A protein surface that mixes exposed aromatic rings, acidic side chains and open stretches of loop backbone poses a chemical problem: a binder must cover the nonpolar parts without leaving buried polar groups unpaired. The site considered here, on a DUF192 domain-containing protein from Paracoccaceae, is such a surface, and the binder is a nanobody. All structures and binding effects described here are computed predictions, not experimental findings.

Target sequence: MLCIERPEGPLRLSVEIADTEAERESGLMGRDHLDPGSGMIFVYPGPRTVAFWMHDTPLPLDMLFIDATGRILTIHPDARPYDETPIWSGGPIQYVLEIAGGQAAALGLAPGQRVLPLD

Starting nanobody: EVQLVESGGGLVKPGGSLRLSCAASGFTFSNYFMAWFRQAPGKEREFVSAINTDGRTFYVDSVKGRFTISRDNAKNSLYLQMNSLRAEDTAVYYCAAFRFRGWTSHADIYWGQGTLVTVSS

This is the structural model for those sequences.
């Protein structure tokens, strides 16, 4: 579970964790559905600049790039299914949160908001 | 050790052309996405263009039709032909290399030191 601090109040998200190389390589590939309020959080051993793509990914996604302090650095909304154009993090990050396309806007998520783990 | 060394930057008038090169070493070049990024003064680094291992190319909309990315796997070299240059293209241009492992997974991005392009009358 994650908590995201928003001006309208805290948001709780149910997330799968990708914190090994194999889990990060698998990601959300092959998923045809992702419920509102659900997602996947990618966890890296330390801050780095990363790239993502939508190879073999049928589901539109929003990607939230989160720095080592837990703050959203940038949001890439509505990554298109199967689009192999690289999406880069915009700076060093330690976490990436992937949620269903459109959910970042619907949930009022924005750069600067803090993400807290709720184990 | 991965090394990326850019060259070919310089001063050019609006409407002019430049060709950037990036010499790569320390990895199997043909297995990597190669890309150009740029960073204008006071701005964040932004994606310009990429070329996949199979030669498929990608461009940010603002450079489509003006810039052409290419690679020569035999020479471990990446190129950017920049035509119809505008003042807004003024930036430090960075060569980048990354490899996807899996389908939605990331790869670490390796960076060069950058080469300055100035478009000014």

Residues are numbered sequentially along each chain, not by an antibody scheme. Each variant makes one edit to the parent sequence, meaning the best design up to that point.

## Variant 1: A107F

Binder Ala107, in CDR3, only grazes target Thr49, Val50 and Ala51. What happens when A107F replaces its methyl group with an aromatic side chain?

Result: The variant scores far below the parent sequence, and alanine stays. No reliable binding pose emerges. A likely reading is that the light contact marks a narrow gap with no room for a ring.

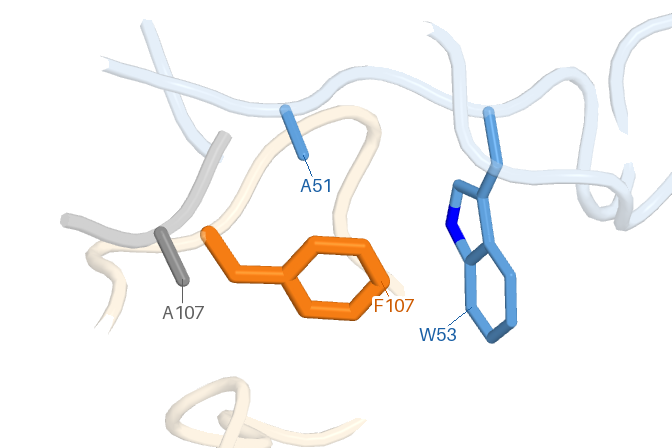
A107F near target Ala51 and Trp53, with the old side chain gray, the new one orange and target residues blue. The close-ups each come from a single predicted structure, whose polar contacts are dashed; the text counts only contacts that most of the models share.

## Variant 2: W103R

In CDR3, binder Trp103 lies against target Met29, His55 and Asp56, while its backbone hydrogen-bonds to Glu25, Trp53 and His55. How does W103R, trading a rigid ring for a flexible cation, fare?

Result: The edit is predicted to improve binding and enters the parent sequence. Arg103 forms a salt bridge with target Glu98, hydrogen-bonds to Thr57 and the Trp53 backbone, and rests on Met29 and Thr57. Its main chain pairs with those of Glu25 and Trp53. A slender chain tipped with hydrogen-bond donors probably reaches polar partners that the indole cannot.

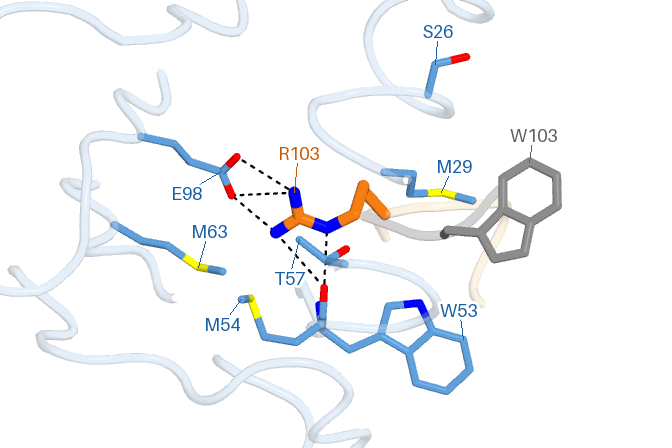
W103R among target Met29, Trp53, Thr57 and Glu98.

## Variant 3: R103Q

Binder Arg103 now engages target Thr57 and Glu98. What follows when R103Q substitutes a shorter, neutral amide?

Result: The two rank about level, and the parent sequence keeps arginine. Gln103 preserves the main-chain pairing, hydrogen-bonds to target Glu98 and the Leu28 backbone, and touches Met29 and Phe52. This suggests that well-placed hydrogen bonds can stand in for the salt bridge.

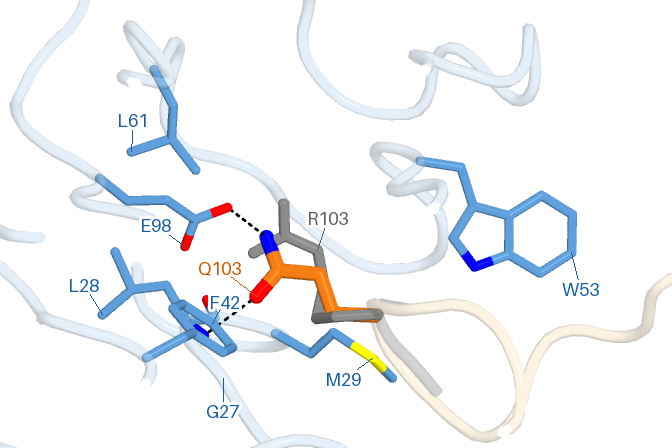
R103Q with target Leu28, Met29, Trp53 and Glu98.

## Variant 4: F100V

The ring of binder Phe100, in CDR3, contacts target Ala51, Phe52, Trp53 and Pro86. What is the effect of F100V, which leaves a small, branched hydrophobe?

Result: The variant ranks worse and is dropped. Val100 reaches only target Trp53, so the cost probably comes from leaving the rest of this nonpolar patch less well covered.

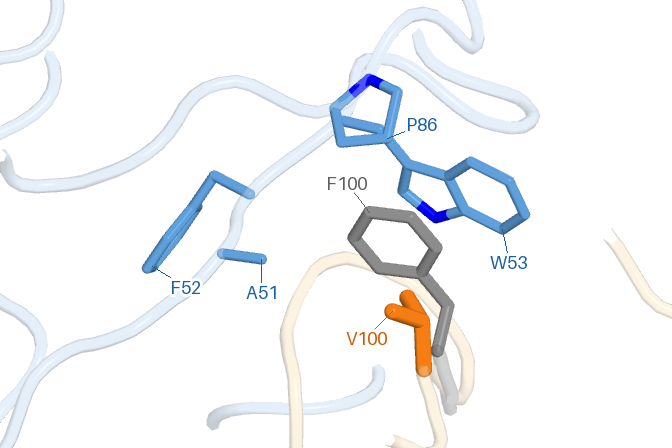
F100V beside target Ala51, Phe52, Trp53 and Pro86.

## Variant 5: F33K

Binder Phe33, in CDR1, leans on target Trp53 and Pro86. How does the prediction respond when F33K puts a lysine there?

Result: The variant comes out ahead and becomes the parent sequence. Lys33 keeps both contacts and adds a hydrogen bond to the backbone of target Glu84. Binder Phe47 gains contact with target Thr85 and Pro86, while binder Phe58 leaves Pro86. Lysine's methylene groups seem to replace the ring's packing while its amine satisfies a carbonyl.

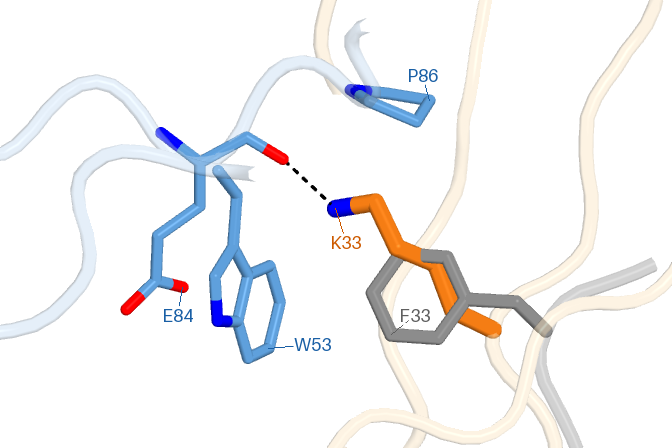
F33K with target Trp53, Glu84 and Pro86.

## Variant 6: F98Y

Binder Phe98, in CDR3, sits against target Ala51 and Pro86. What difference does the single hydroxyl added by F98Y make?

Result: The edit is predicted to impair binding greatly and is discarded. Tyr98 contacts target Trp88 instead, and binder Lys33 loses its hold on target Glu84 and Pro86. The hydroxyl may not fit the original nonpolar niche, displacing the ring and disturbing its neighbors.

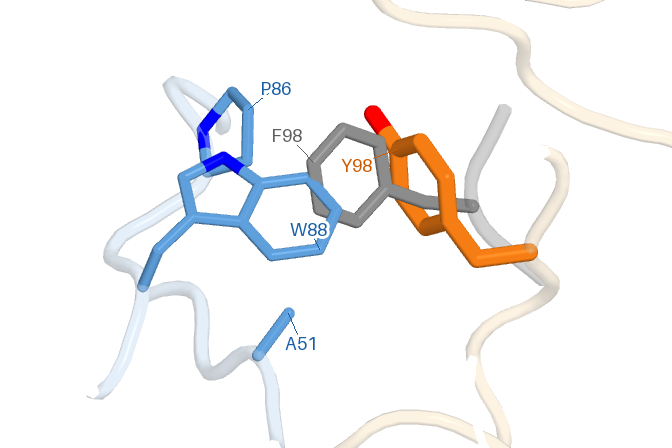
F98Y near target Ala51, Pro86 and Trp88.

## Variant 7: F100L

Binder Phe100 still spans target Ala51, Phe52, Trp53 and Pro86. Where does F100L, with an aliphatic side chain larger than valine, rank?

Result: It ranks far worse than the parent sequence, so phenylalanine remains. Leu100 touches target Ala51 and Trp53 but misses Phe52 and Pro86, and binder Phe98 and Ile109 lose contact with Ala51. Together with valine, this points to a need for a broad, flat ring beyond hydrophobicity alone.

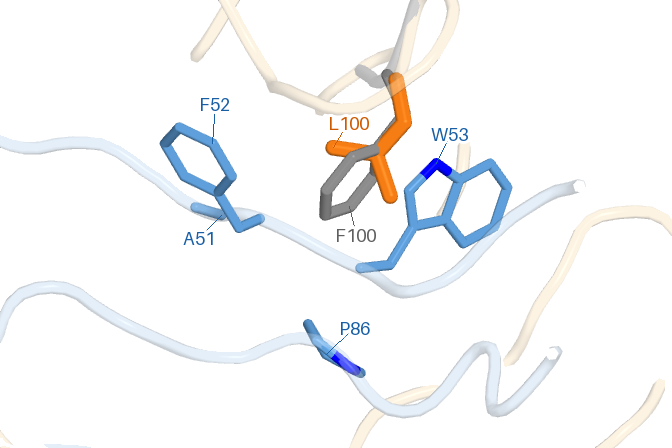
F100L beside target Ala51, Phe52, Trp53 and Pro86.

## Variant 8: R103W

Binder Arg103 rests on target Met29 and bonds to Thr57 and Glu98. What does R103W, restoring the starting residue, do now that the binder carries Lys33?

Result: The variant falls far behind in the prediction, and arginine is retained. No dependable pose is found, although the starting design had one with tryptophan. Losing the polar contacts probably matters, and the penalty may also depend on the rest of the sequence.

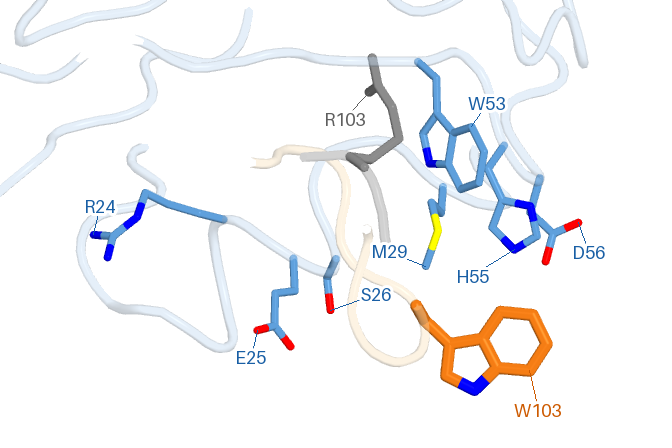
R103W overlaid on the parent's pose, near target Glu25, Met29, His55 and Asp56.

## Variant 9: R103Y

The tip of binder Arg103 pairs with target Glu98. How does R103Y, offering a hydroxyl on an aromatic ring, compare?

Result: Tyrosine scores far below arginine and is not adopted. The complex is too uncertain for contacts to be read. Tyrosine can donate a hydrogen bond, but its rigid ring may be unable to deliver that donor to the same place.

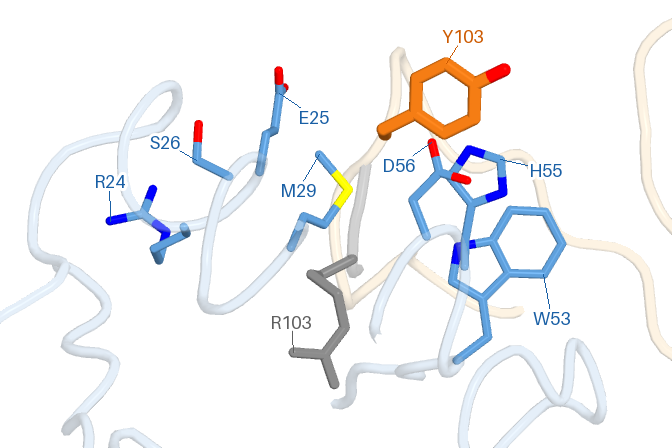
R103Y overlaid on the parent's pose, near target Met29, Trp53 and His55.

## Variant 10: R103E

Binder Arg103 hydrogen-bonds to target Thr57 and offsets the charge of Glu98. What happens when R103E makes the position acidic?

Result: Predicted binding is severely impaired, and the parent sequence stands. There is no trustworthy pose, but glutamine offers a useful comparison. Glutamate has nearly the same shape, yet lacks side-chain donors and would presumably be repelled by target Glu98.

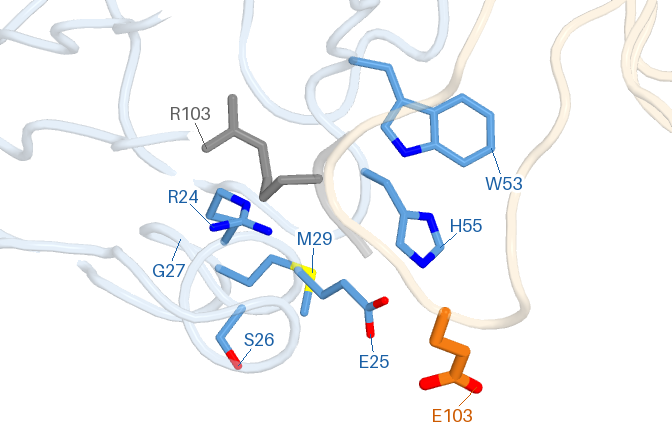
R103E overlaid on the parent's pose, near target Glu25, Gly27 and Met29.

## Variant 11: R103L

Besides making polar bonds, binder Arg103 lies along target Met29 and Thr57. How does the purely nonpolar side chain of R103L perform?

Result: The variant ranks much worse and is set aside. It cannot be placed on the target with confidence. Leucine might supply some packing, but its side chain makes no hydrogen bonds, which this position appears to need.

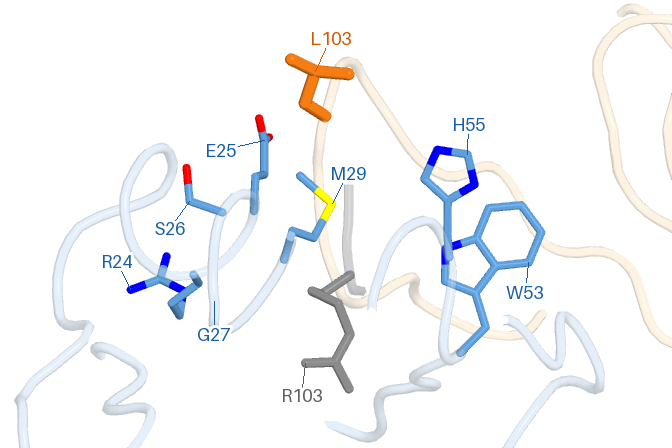
R103L overlaid on the parent's pose, near target Glu25, Met29 and Trp53.

## Variant 12: F58E

Binder Phe58, in CDR2, now touches only target Glu84. What comes of F58E, which exchanges the ring for a carboxylate?

Result: The variant scores above the parent sequence and replaces it. Glu58 still touches target Glu84, and binder His106 gains contact with target Val50. The new carboxylate also lies close to the like charges of target Asp83 and Glu84, which would normally be unfavorable. The local contacts do not explain the gain.

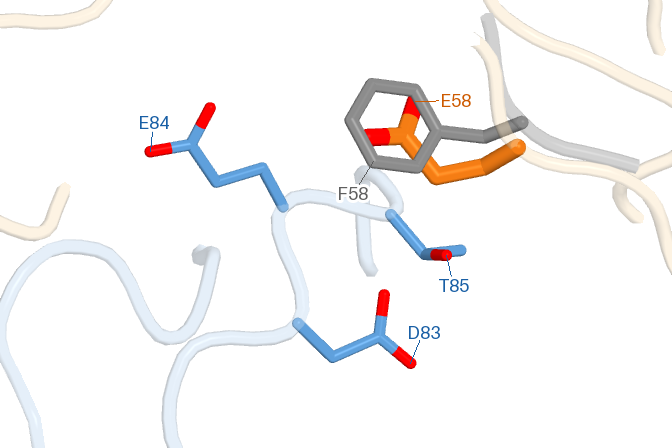
F58E beside target Asp83, Glu84 and Thr85.

## Variant 13: S105F

In the current parent sequence, binder Ser105 of CDR3 makes a main-chain hydrogen bond with the backbone of target Ala51. What does the added bulk of S105F do?

Result: The variant comes out far behind in the prediction, so serine stays. No convincing pose is obtained. Backbone pairing requires a close approach, which a large ring plausibly obstructs.

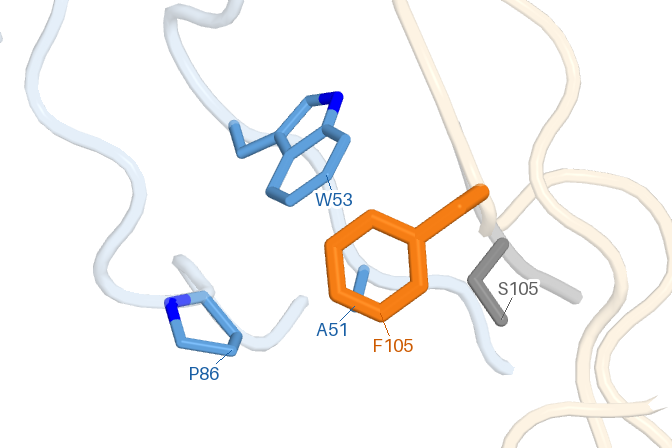
S105F near target Ala51, Trp53 and Pro86.

## Variant 14: R103K

Binder Arg103 links target Glu98, Thr57 and the Trp53 backbone. How does R103K, which carries the same charge on an amine, rank?

Result: Lysine ranks far worse, and arginine is kept. The binding pose is unresolved. Since neutral glutamine is tolerated, charge alone seems insufficient. Arginine and glutamine both end in a planar group of hydrogen-bond donors, a geometry that lysine lacks.

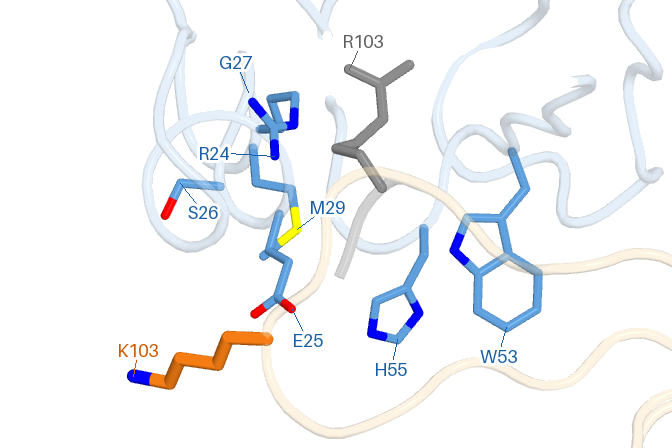
R103K overlaid on the parent's pose, near target Glu25, Met29 and Trp53.

## Variant 15: R101N

Binder Arg101, in CDR3, rests against target Glu25. What follows from R101N, which makes the side chain short and neutral?

Result: The edit is predicted to impair binding sharply and is not carried forward. Asn101 has no consistent target contact, and the pose shifts. Some new contacts form, but binder Ala50 leaves target Pro86 and binder Asn52 loses its hydrogen bond to target Glu84. Arginine's reach and charge may help hold the whole nanobody in register.

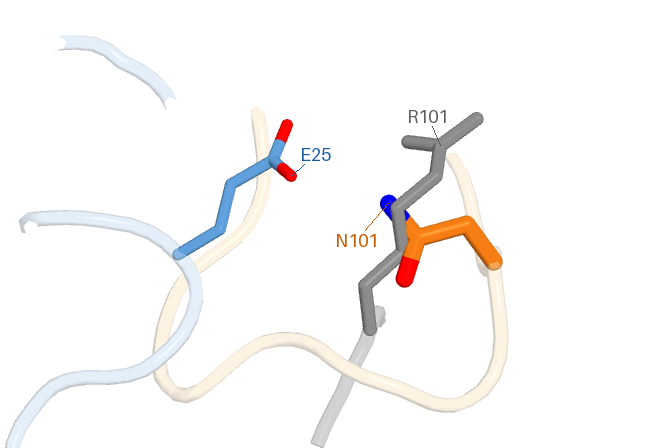
R101N near target Glu25, with the old binder overlaid on the new pose.

## Variant 16: K33F

Binder Lys33 contacts target Trp53 and Pro86 and bonds to the Glu84 backbone. What does K33F, a return to the starting residue, do with binder Glu58 present?

Result: It scores far below the parent sequence, which keeps lysine. Phe33 touches target Trp53 and Pro86 but cannot make the hydrogen bond. Binder Phe47 moves from target Thr85 and Pro86 to Trp88, and binder Ala50 loses Pro86. Lysine therefore appears to help seat the binder on this loop.

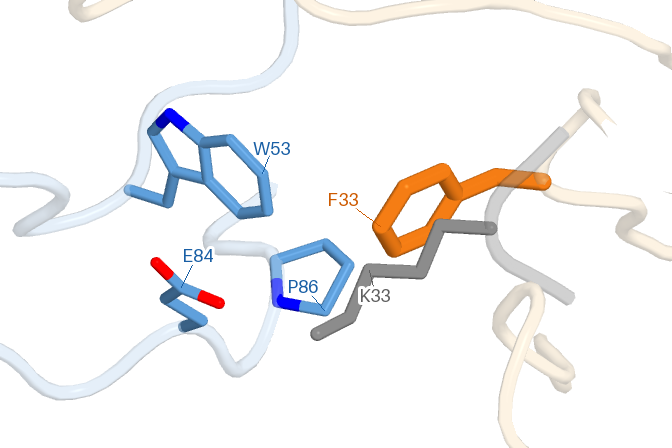
K33F with target Trp53, Glu84 and Pro86.

## Variant 17: R103F

Binder Arg103 combines packing against target Met29 with polar bonds to Thr57 and Glu98. How does the plain aromatic ring of R103F fare?

Result: The variant ranks far worse, leaving the parent sequence unchanged. No reliable complex is predicted. As with leucine, the likely problem is a side chain with nothing to offer those polar partners.

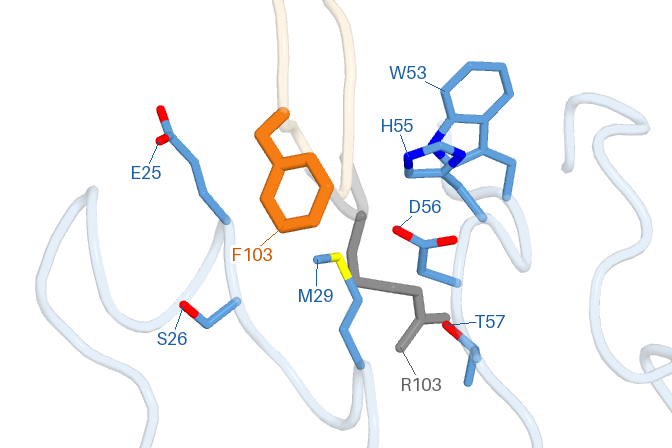
R103F overlaid on the parent's pose, near target Met29, Trp53 and Thr57.

## The final design

The best design carries W103R, F33K and F58E. It ranks far better than the starting nanobody, and its interface is predicted with confidence.

Final sequence: EVQLVESGGGLVKPGGSLRLSCAASGFTFSNYKMAWFRQAPGKEREFVSAINTDGRTEYVDSVKGRFTISRDNAKNSLYLQMNSLRAEDTAVYYCAAFRFRGRTSHADIYWGQGTLVTVSS

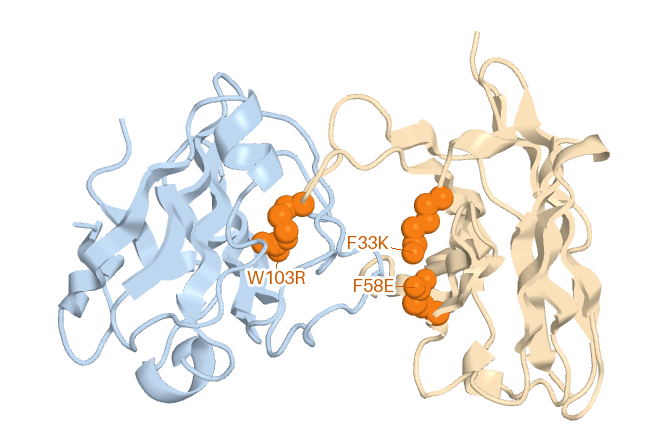
The whole final complex, with the target pale blue, the binder pale orange and the side chains changed by F33K, F58E and W103R as orange spheres.

## What this target wants from a binder

The predictions favor a CDR3 that pairs its backbone with target Glu25, Ala51 and Trp53. At binder position 103 they favor a flexible side chain whose planar, hydrogen-bond-donating tip reaches target Glu98: arginine, or about equally glutamine. Phenylalanines at binder positions 98 and 100 cover the nonpolar patch around target Ala51 and Pro86, and binder Arg101 is preferred to asparagine beside target Glu25.

Outside CDR3, the predictions favor lysine at binder position 33, where it both packs and bonds to the target Glu84 backbone. Glutamate outranks phenylalanine at binder position 58 for unclear reasons. Framework residues Phe37, Arg45 and Trp111 of the binder cover target Trp88, though no variant tests them.

The binder edits that the predictions disfavor are aromatic residues, leucine, glutamate or lysine at 103, smaller aliphatic side chains at 100, an added hydroxyl at 98, and bulky rings at 105 or 107, where CDR3 seems to run close to the target.